# Designing a nanobody against a bacterial DUF2442 domain-containing protein

Target sequence: MKIAQVTPRKDYSLLVVSEDGRSGAFDVRPYLTSPAFRALEDWNEFSRVRNGGYFIEWRCGADLCADTVEARWT

Starting nanobody, numbered sequentially rather than by an antibody scheme: EVQLVESGGGVVQPGGSLRLSCAASGFTSSGGVMYWYRQAAGIERELIASISSSGNTHYADSVKGRFTISRDNSENTMYLQMNSLRAEDTGLYYCVKLYFDDDDEDPNIYVWGQGTLVTVSS

Backbone model:
Amino acid sequence: MKIAQVTPRKDYSLLVVSEDGRSGAFDVRPYLTSPAFRALEDWNEFSRVRNGGYFIEWRCGADLCADTVEARWT
Amino acid sequence: EVQLVESGGGVVQPGGSLRLSCAASGFTSSGGVMYWYRQAAGIERELIASISSSGNTHYADSVKGRFTISRDNSENTMYLQMNSLRAEDTGLYYCVKLYFDDDDEDPNIYVWGQGTLVTVSS
């Protein structure tokens, strides 16, 4: 899946739109207990998310594959 | 000042191998997705491989199984191992990096290298 748009939300989910026009919400909260994602508990870090094309990437270095989003988004 | 410098391009016969390197400097962190693009004469630039900060990869179908992208975050370096090279792989290969600017709200800053030329000919 290639990502067209990523929007962070206050409930620590991401609104994701794919280039083929599908969209959904992905809950990041289950990942926040992992060392790689722990910095995202700070909203300033969580909100600094970028569309990496086939990845979602945060400034702090946490990342997710677009395929992981596609598998679990609602 | 941020910079990407490619190296390792050259002339190789079909079926041969090359390894490209991309050295990143001037970035405040080693994170951010890195990319290899290539451009053959008269054709639009093609994204051929991507690698995330944690090492997750994606390949275009045209290179899948023949090319391997990798990165060394401690050295701020990305690599492209190119095996089983074909004439259609000839082109200028660019290193590209997604840049996070602490002082700027623009999320879409991409830094491009100058490119390294790969020629596959008999």

All structures and binding effects described here are computed predictions, and none has been measured in a laboratory.

## CDR1 beside the target's Gly61

What happens on mutating the binder's glycine 31 to threonine?

Result: Predicted binding is improved, and Thr31 is carried forward. Gly31 has no stable contact, whereas threonine rests against the target's Gly61, and the binder's framework Leu47 now meets target Tyr54. A target glycine leaves its backbone exposed, which probably suits a small side chain lying against it.

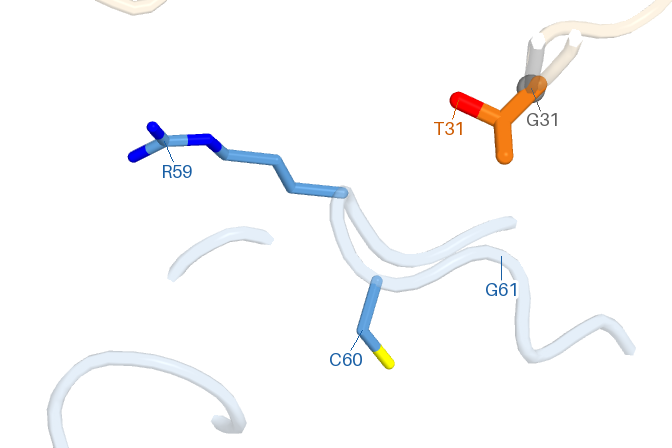
Glycine 31 to threonine, with the old residue in gray, the new one in orange, and target Arg59, Cys60 and Gly61 in blue. Throughout, dashed lines are the polar contacts of just the one model drawn; the text goes by what most predictions agree on, which may be fewer bonds.

## Around the target's Arg50 and Glu57

How does the design respond to two CDR3 mutations, leucine 98 to tyrosine and phenylalanine 100 to tryptophan?

Result: The variant ranks higher, and both mutations are kept. Tyr98 lies against target Arg50, as leucine did. Trp100 retains phenylalanine's contacts with target Arg50, Trp58 and Arg59, extends to Arg48, Val49 and Glu57, and hydrogen bonds to that glutamate. Its larger ring and NH donor plausibly help, though neither mutation is tested alone.

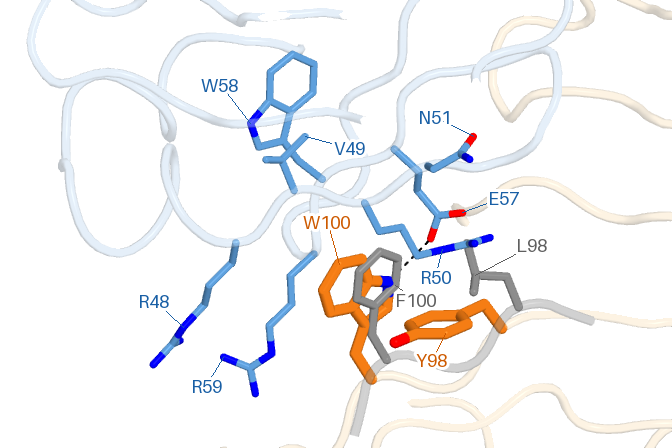
Leucine 98 to tyrosine and phenylalanine 100 to tryptophan, near target Arg48, Arg50, Glu57, Trp58 and Arg59.

What follows from changing asparagine 56 to aspartate in CDR2 and tyrosine 98 to asparagine in CDR3?

Result: The modelled interface deteriorates sharply. Asp56 keeps touching target Phe55 but loses Cys65. Asn98 hydrogen bonds to target Arg50 and Glu57, while binder Tyr35 trades its bonds to target Arg50 and Gly52 for one to Glu57. New hydrogen bonds do not guarantee a gain, and either mutation could be responsible.

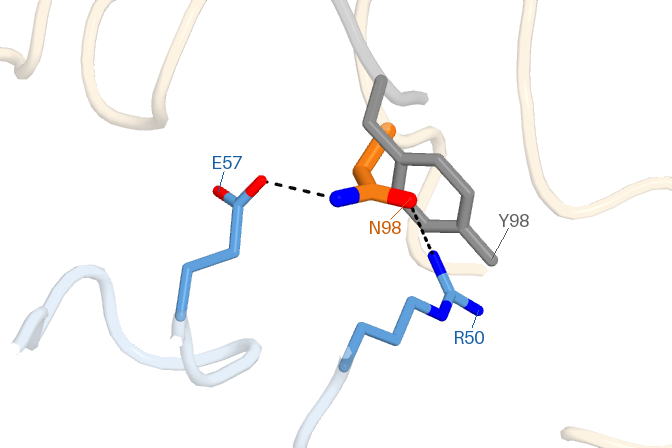
Tyrosine 98 to asparagine, beside target Arg50 and Glu57.

What is the effect of tyrosine 110 to arginine in CDR3?

Result: This variant ranks far lower than the best design so far. Tyr110 leans on target Arg50 and hydrogen bonds to it, but arginine finds no lasting partner. Binder Trp100 also loses its bond to target Glu57. Losing the ring probably matters, and repulsion from target Arg50 may add to the cost.

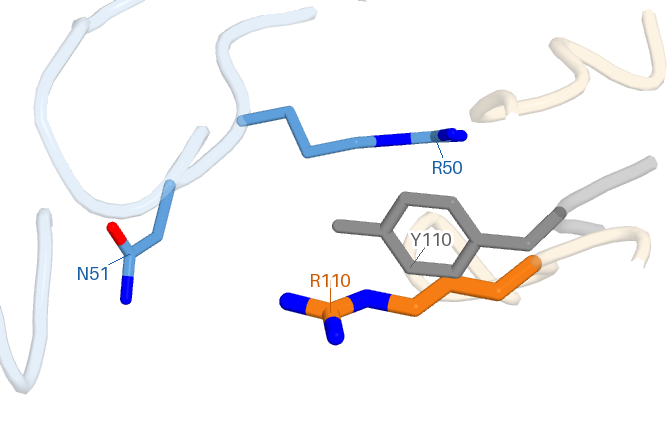
Tyrosine 110 to arginine, with target Arg50 and Asn51.

How do valine 33 to serine in CDR1 and tyrosine 98 to arginine in CDR3 fare together?

Result: The pair is predicted to boost binding and is retained. Ser33 preserves valine's contact with target Phe55 and its backbone bond to Glu57, adding a side-chain bond to that glutamate. Arg98 forms a salt bridge with target Glu57 and bonds to the backbone of Asn51. These gains appear to outweigh the nearby positive charge of target Arg50, although the credit cannot be divided between the mutations.

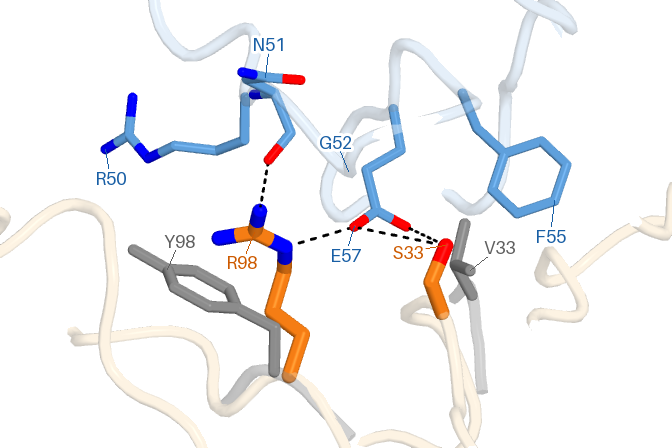
Valine 33 to serine and tyrosine 98 to arginine, near target Arg50, Asn51, Phe55 and Glu57.

What comes of isoleucine 51 to tryptophan in CDR2 with aspartate 104 to serine in CDR3?

Result: Predicted binding is greatly reduced. Asp104 forms salt bridges with target Arg48 and Arg50, whereas serine makes no persistent contact. Binder position 51 only grazes target Phe55 with either side chain. The lost charge could be the cause, but so could a bulky tryptophan disturbing the nanobody's own packing.

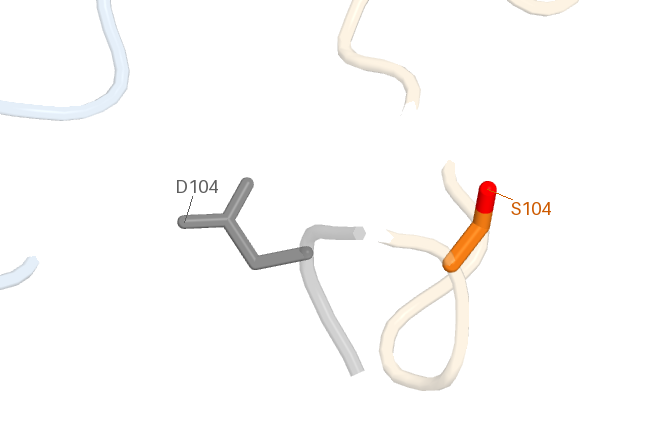
Aspartate 104 to serine, with the old binder laid onto the new pose and no target residue close enough to draw.

## CDR1 and CDR2 along the target's strands

What does serine 33 to glycine do in CDR1?

Result: The modelled interface improves, and Gly33 joins the best design so far. The backbone bond to target Glu57 survives, while serine's side-chain bond and its contact with target Phe55 disappear. Binder Tyr35 now settles against Phe55, suggesting that removing a side chain lets the aromatic rings meet.

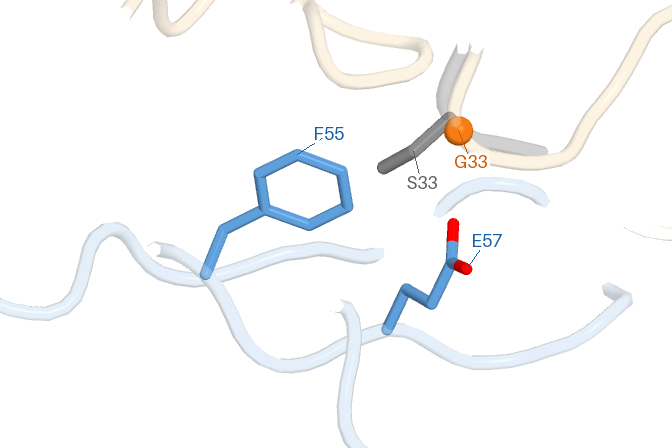
Serine 33 to glycine, beside target Phe55 and Glu57.

How does serine 52 to tyrosine in CDR2 affect the design?

Result: It ranks far lower, and the binder can no longer be placed reliably on the target. Ser52 fits against target Phe55 and Asp63 and hydrogen bonds to the aspartate. Tyrosine is probably too large for that space, though its contacts cannot be read from so uncertain a structure.

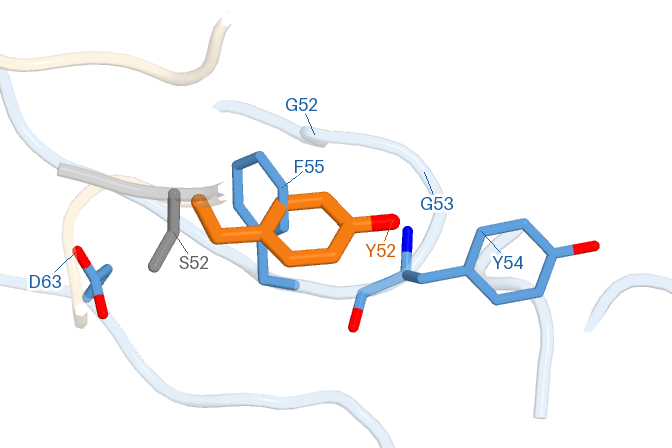
Serine 52 to tyrosine, with the variant laid onto the earlier design's pose near target Tyr54, Phe55 and Asp63.

What if glycine 33 to serine in CDR1 is combined with serine 54 to glycine in CDR2?

Result: The combination is predicted to diminish binding. Ser33 recovers its former contacts, and binder Tyr35 again parts from target Phe55. Gly54 keeps the backbone bond to target Asp63 but lacks serine's hydroxyl bond. Since Ser33 already ranks below glycine, the cost of Gly54 itself is unclear.

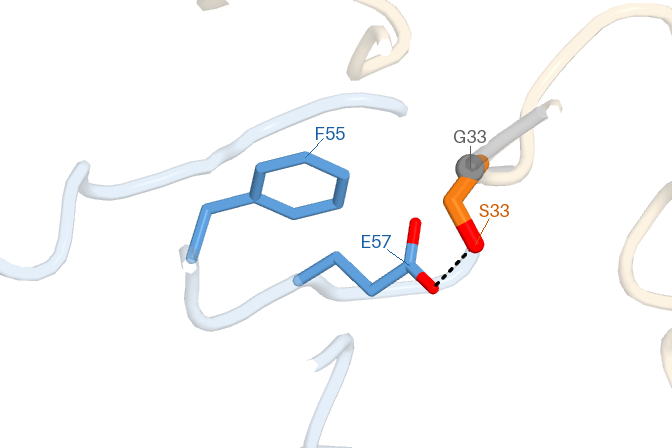
Glycine 33 to serine, with target Phe55 and Glu57.

Where does a CDR1 variant with glycine 32 to asparagine and tyrosine 35 to valine rank?

Result: It ranks much lower and yields no trustworthy bound structure. Gly32 only brushes target Glu57, but Tyr35 covers target Gly52 and Phe55 and bonds to the Gly52 backbone. Valine has neither that reach nor a hydroxyl. Replacing Gly32 might also strain the loop, so the cause remains unresolved.

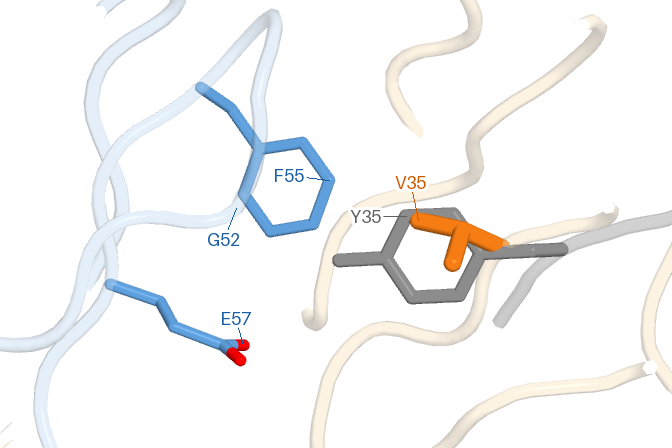
Tyrosine 35 to valine, near target Gly52, Phe55 and Glu57.

## CDR3 and the target's charged patch

What happens with arginine 98 to asparagine plus aspartate 101 to serine in the binder?

Result: Predicted binding falls steeply. Asn98 hydrogen bonds to target Arg50 and Glu57 but gives up arginine's salt bridge and its bond to the Asn51 backbone. Binder position 101 scarcely meets target Arg59 before or after. That makes position 98 the likelier cause, without isolating it.

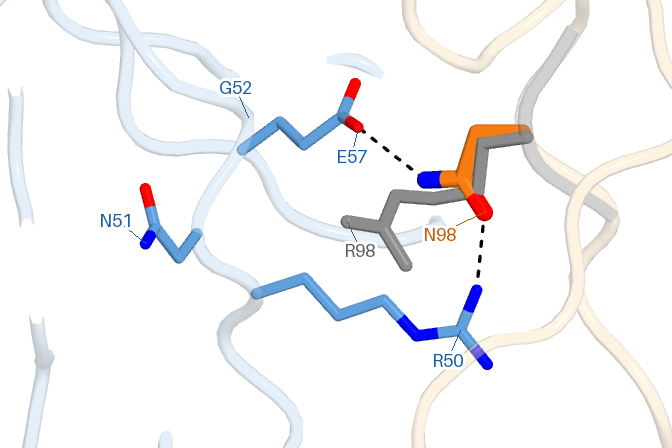
Arginine 98 to asparagine, among target Arg50, Asn51, Gly52 and Glu57.

What about the binder's arginine 98 to glycine on its own?

Result: The modelled interface deteriorates severely. Glycine hardly reaches target Arg50, and the links to target Glu57 and Asn51 vanish. Binder Asp104 also loses its salt bridge to Arg50. This single mutation shows that the side chain at 98 matters to the prediction, perhaps partly by organizing the rest of CDR3.

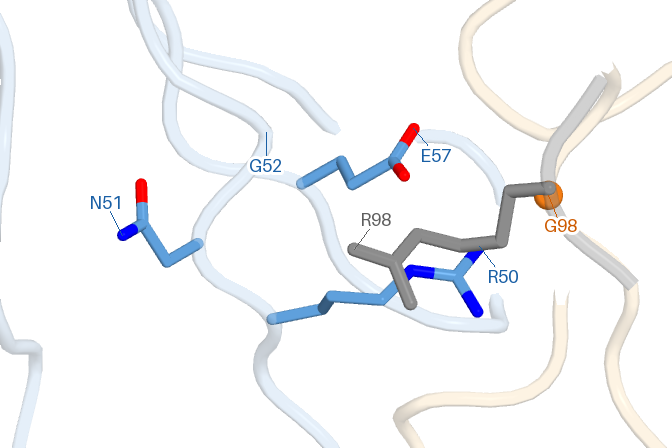
Arginine 98 to glycine, with target Arg50, Asn51, Gly52 and Glu57.

How does the binder fare with aspartate 104 to tyrosine?

Result: Predicted binding is essentially unchanged, so Asp104 stays. Tyrosine still lies against target Arg48 but cannot form the salt bridges to Arg48 and Arg50. Either the ring compensates or those bridges contribute little.

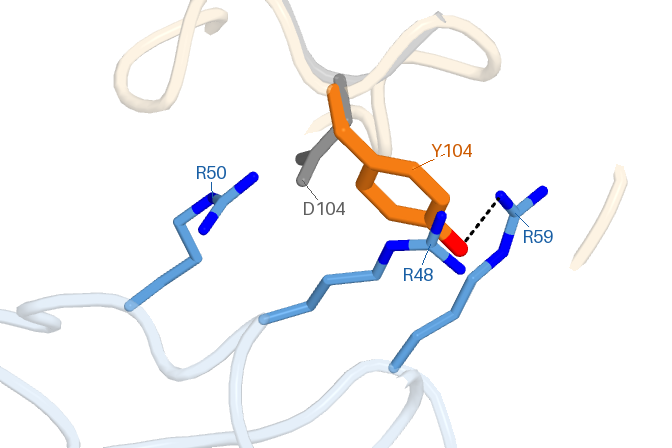
Aspartate 104 to tyrosine, near target Arg48, Arg50 and Arg59.

And what does aspartate 104 to glutamate do at the same position?

Result: The variant ranks about level and is not adopted. Glutamate keeps the charge but holds no stable contact with the target, so aspartate's salt bridges seem dispensable. In hindsight, this points toward Trp51 as the problem in the earlier pair containing Ser104, though serine is not tested alone.

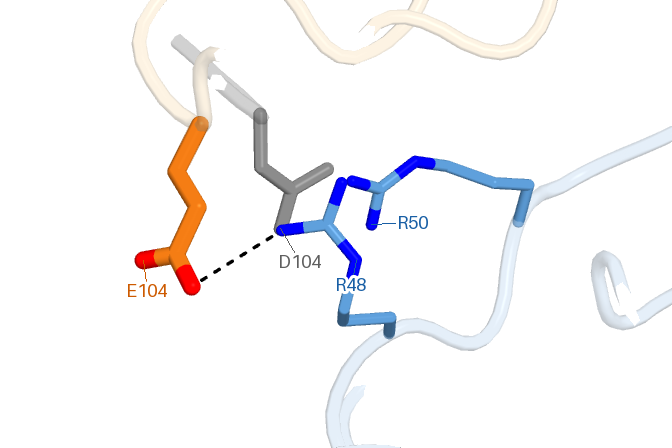
Aspartate 104 to glutamate, beside target Arg48 and Arg50.

## CDR2 at the target's Asp63, CDR3 at its Asn51

What is the outcome of serine 53 to threonine in CDR2?

Result: The modelled interface holds steady, and Ser53 remains. Both residues touch target Gly61 and bond through their backbone to target Asp63. An extra methyl group apparently neither obstructs that bond nor adds anything useful.

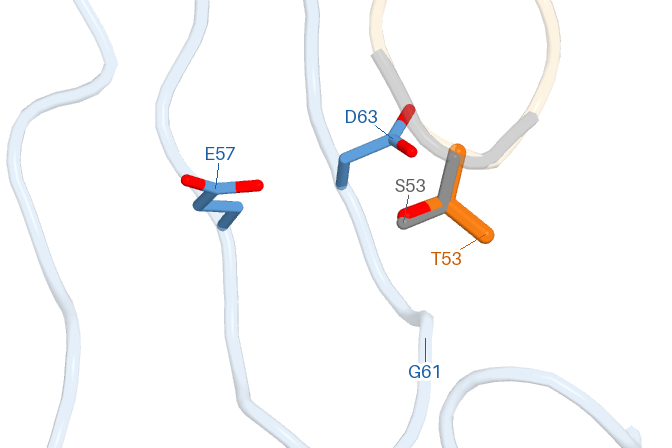
Serine 53 to threonine, with target Glu57, Gly61 and Asp63.

How do serine 54 to glycine in CDR2 and arginine 98 to leucine in CDR3 act together?

Result: They are predicted to diminish binding greatly. Gly54 loses the side-chain bond to target Asp63, and binder Ser53 loses its backbone bond there. Leu98 touches target Arg50 and Glu57 but offers no charge and no bond to Asn51. Polar contacts thin out at both of these target carboxylates, and either loss could contribute.

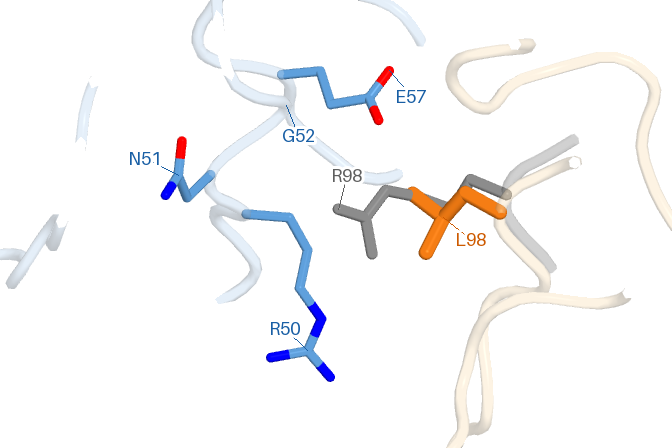
Arginine 98 to leucine, near target Arg50, Asn51, Gly52 and Glu57.

What follows from tyrosine 110 to glutamine in CDR3?

Result: Predicted binding is strongly reduced. In the best design so far, Tyr110 bonds to the backbone of target Asn51, whereas glutamine has no consistent contact. The salt bridge from binder Arg98 to target Glu57 also disappears. With both arginine and glutamine faring poorly here, the rigid ring may be bracing CDR3.

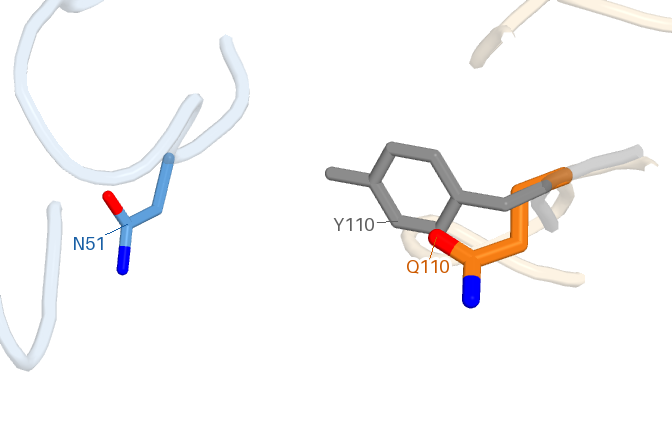
Tyrosine 110 to glutamine, beside target Asn51.

How does the design respond to serine 53 to asparagine in CDR2?

Result: Its rank is about the same, and serine is kept. Asn53 preserves the contacts with target Gly61 and Asp63 and adds a hydrogen bond to the Gly61 backbone. That bond may merely replace one to water, which would explain the lack of gain.

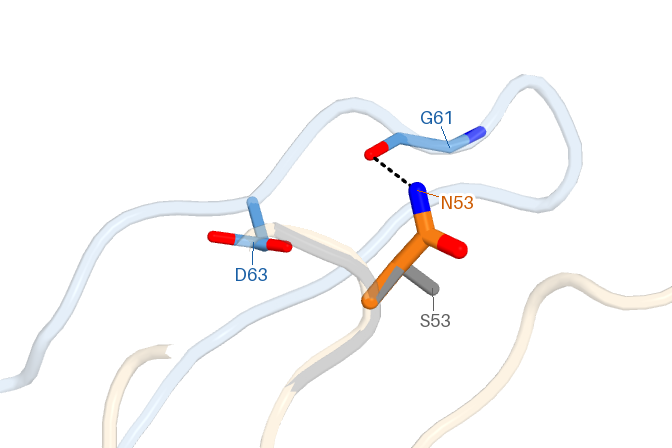
Serine 53 to asparagine, with target Gly61 and Asp63.

What is the effect of arginine 98 to lysine in CDR3?

Result: Predicted binding is roughly unchanged, and Arg98 stays. Lysine sits near target Arg50 but shows neither the salt bridge to Glu57 nor the bond to Asn51, and binder Thr28 loses its bond to target Arg59. The contacts do not explain this tolerance. A long, positive side chain in the vicinity of Glu57 may matter more than any particular bond.

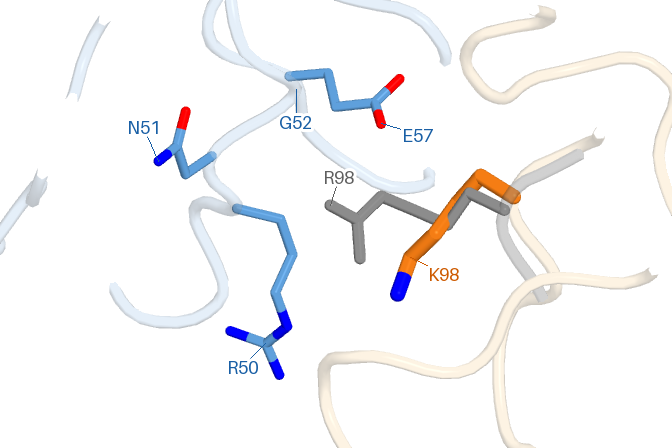
Arginine 98 to lysine, among target Arg50, Asn51, Gly52 and Glu57.

## The whole interface

The best design overall carries glycine 31 to threonine, valine 33 to glycine, leucine 98 to arginine and phenylalanine 100 to tryptophan. It ranks far higher than the starting nanobody, and its interface is predicted with confidence.

Final sequence: EVQLVESGGGVVQPGGSLRLSCAASGFTSSTGGMYWYRQAAGIERELIASISSSGNTHYADSVKGRFTISRDNSENTMYLQMNSLRAEDTGLYYCVKRYWDDDDEDPNIYVWGQGTLVTVSS

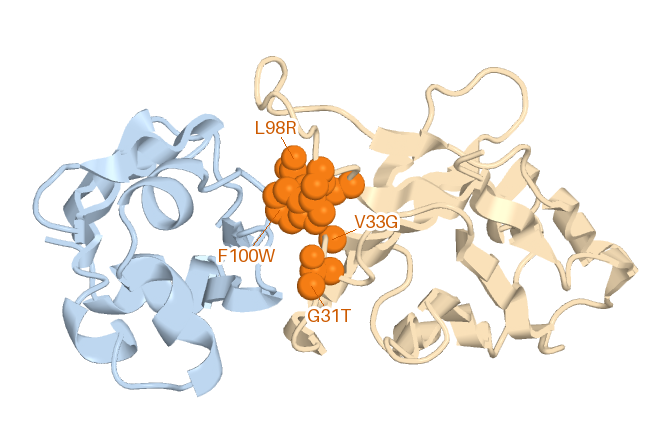
The final complex, with the target in pale blue, the binder in pale orange and the side chains that differ from the start as orange spheres.

Around the target's Arg50, Asn51 and Glu57, the predictions favor a long, positive side chain at binder position 98 and tyrosine at 110. They also support Trp100, which spreads across target Arg50 and Glu57 through Arg59, although its benefit is seen only in a paired mutation.

Along the target's strands, they favor small residues that allow a close approach: binder Thr31 against target Gly61, Gly33 bonding through its backbone to target Glu57, and Ser52 at target Asp63. Binder Tyr35 against target Phe55 and Ser54 at target Asp63 look worth preserving, on weaker evidence from paired mutations. Binder positions 53 and 104 tolerate the single substitutions tried.

The predictions argue against bulk at binder position 52 and probably 51, a short or absent side chain at 98, and flexible polar replacements for Tyr110. They give no consistent reward for simply adding hydrogen bonds.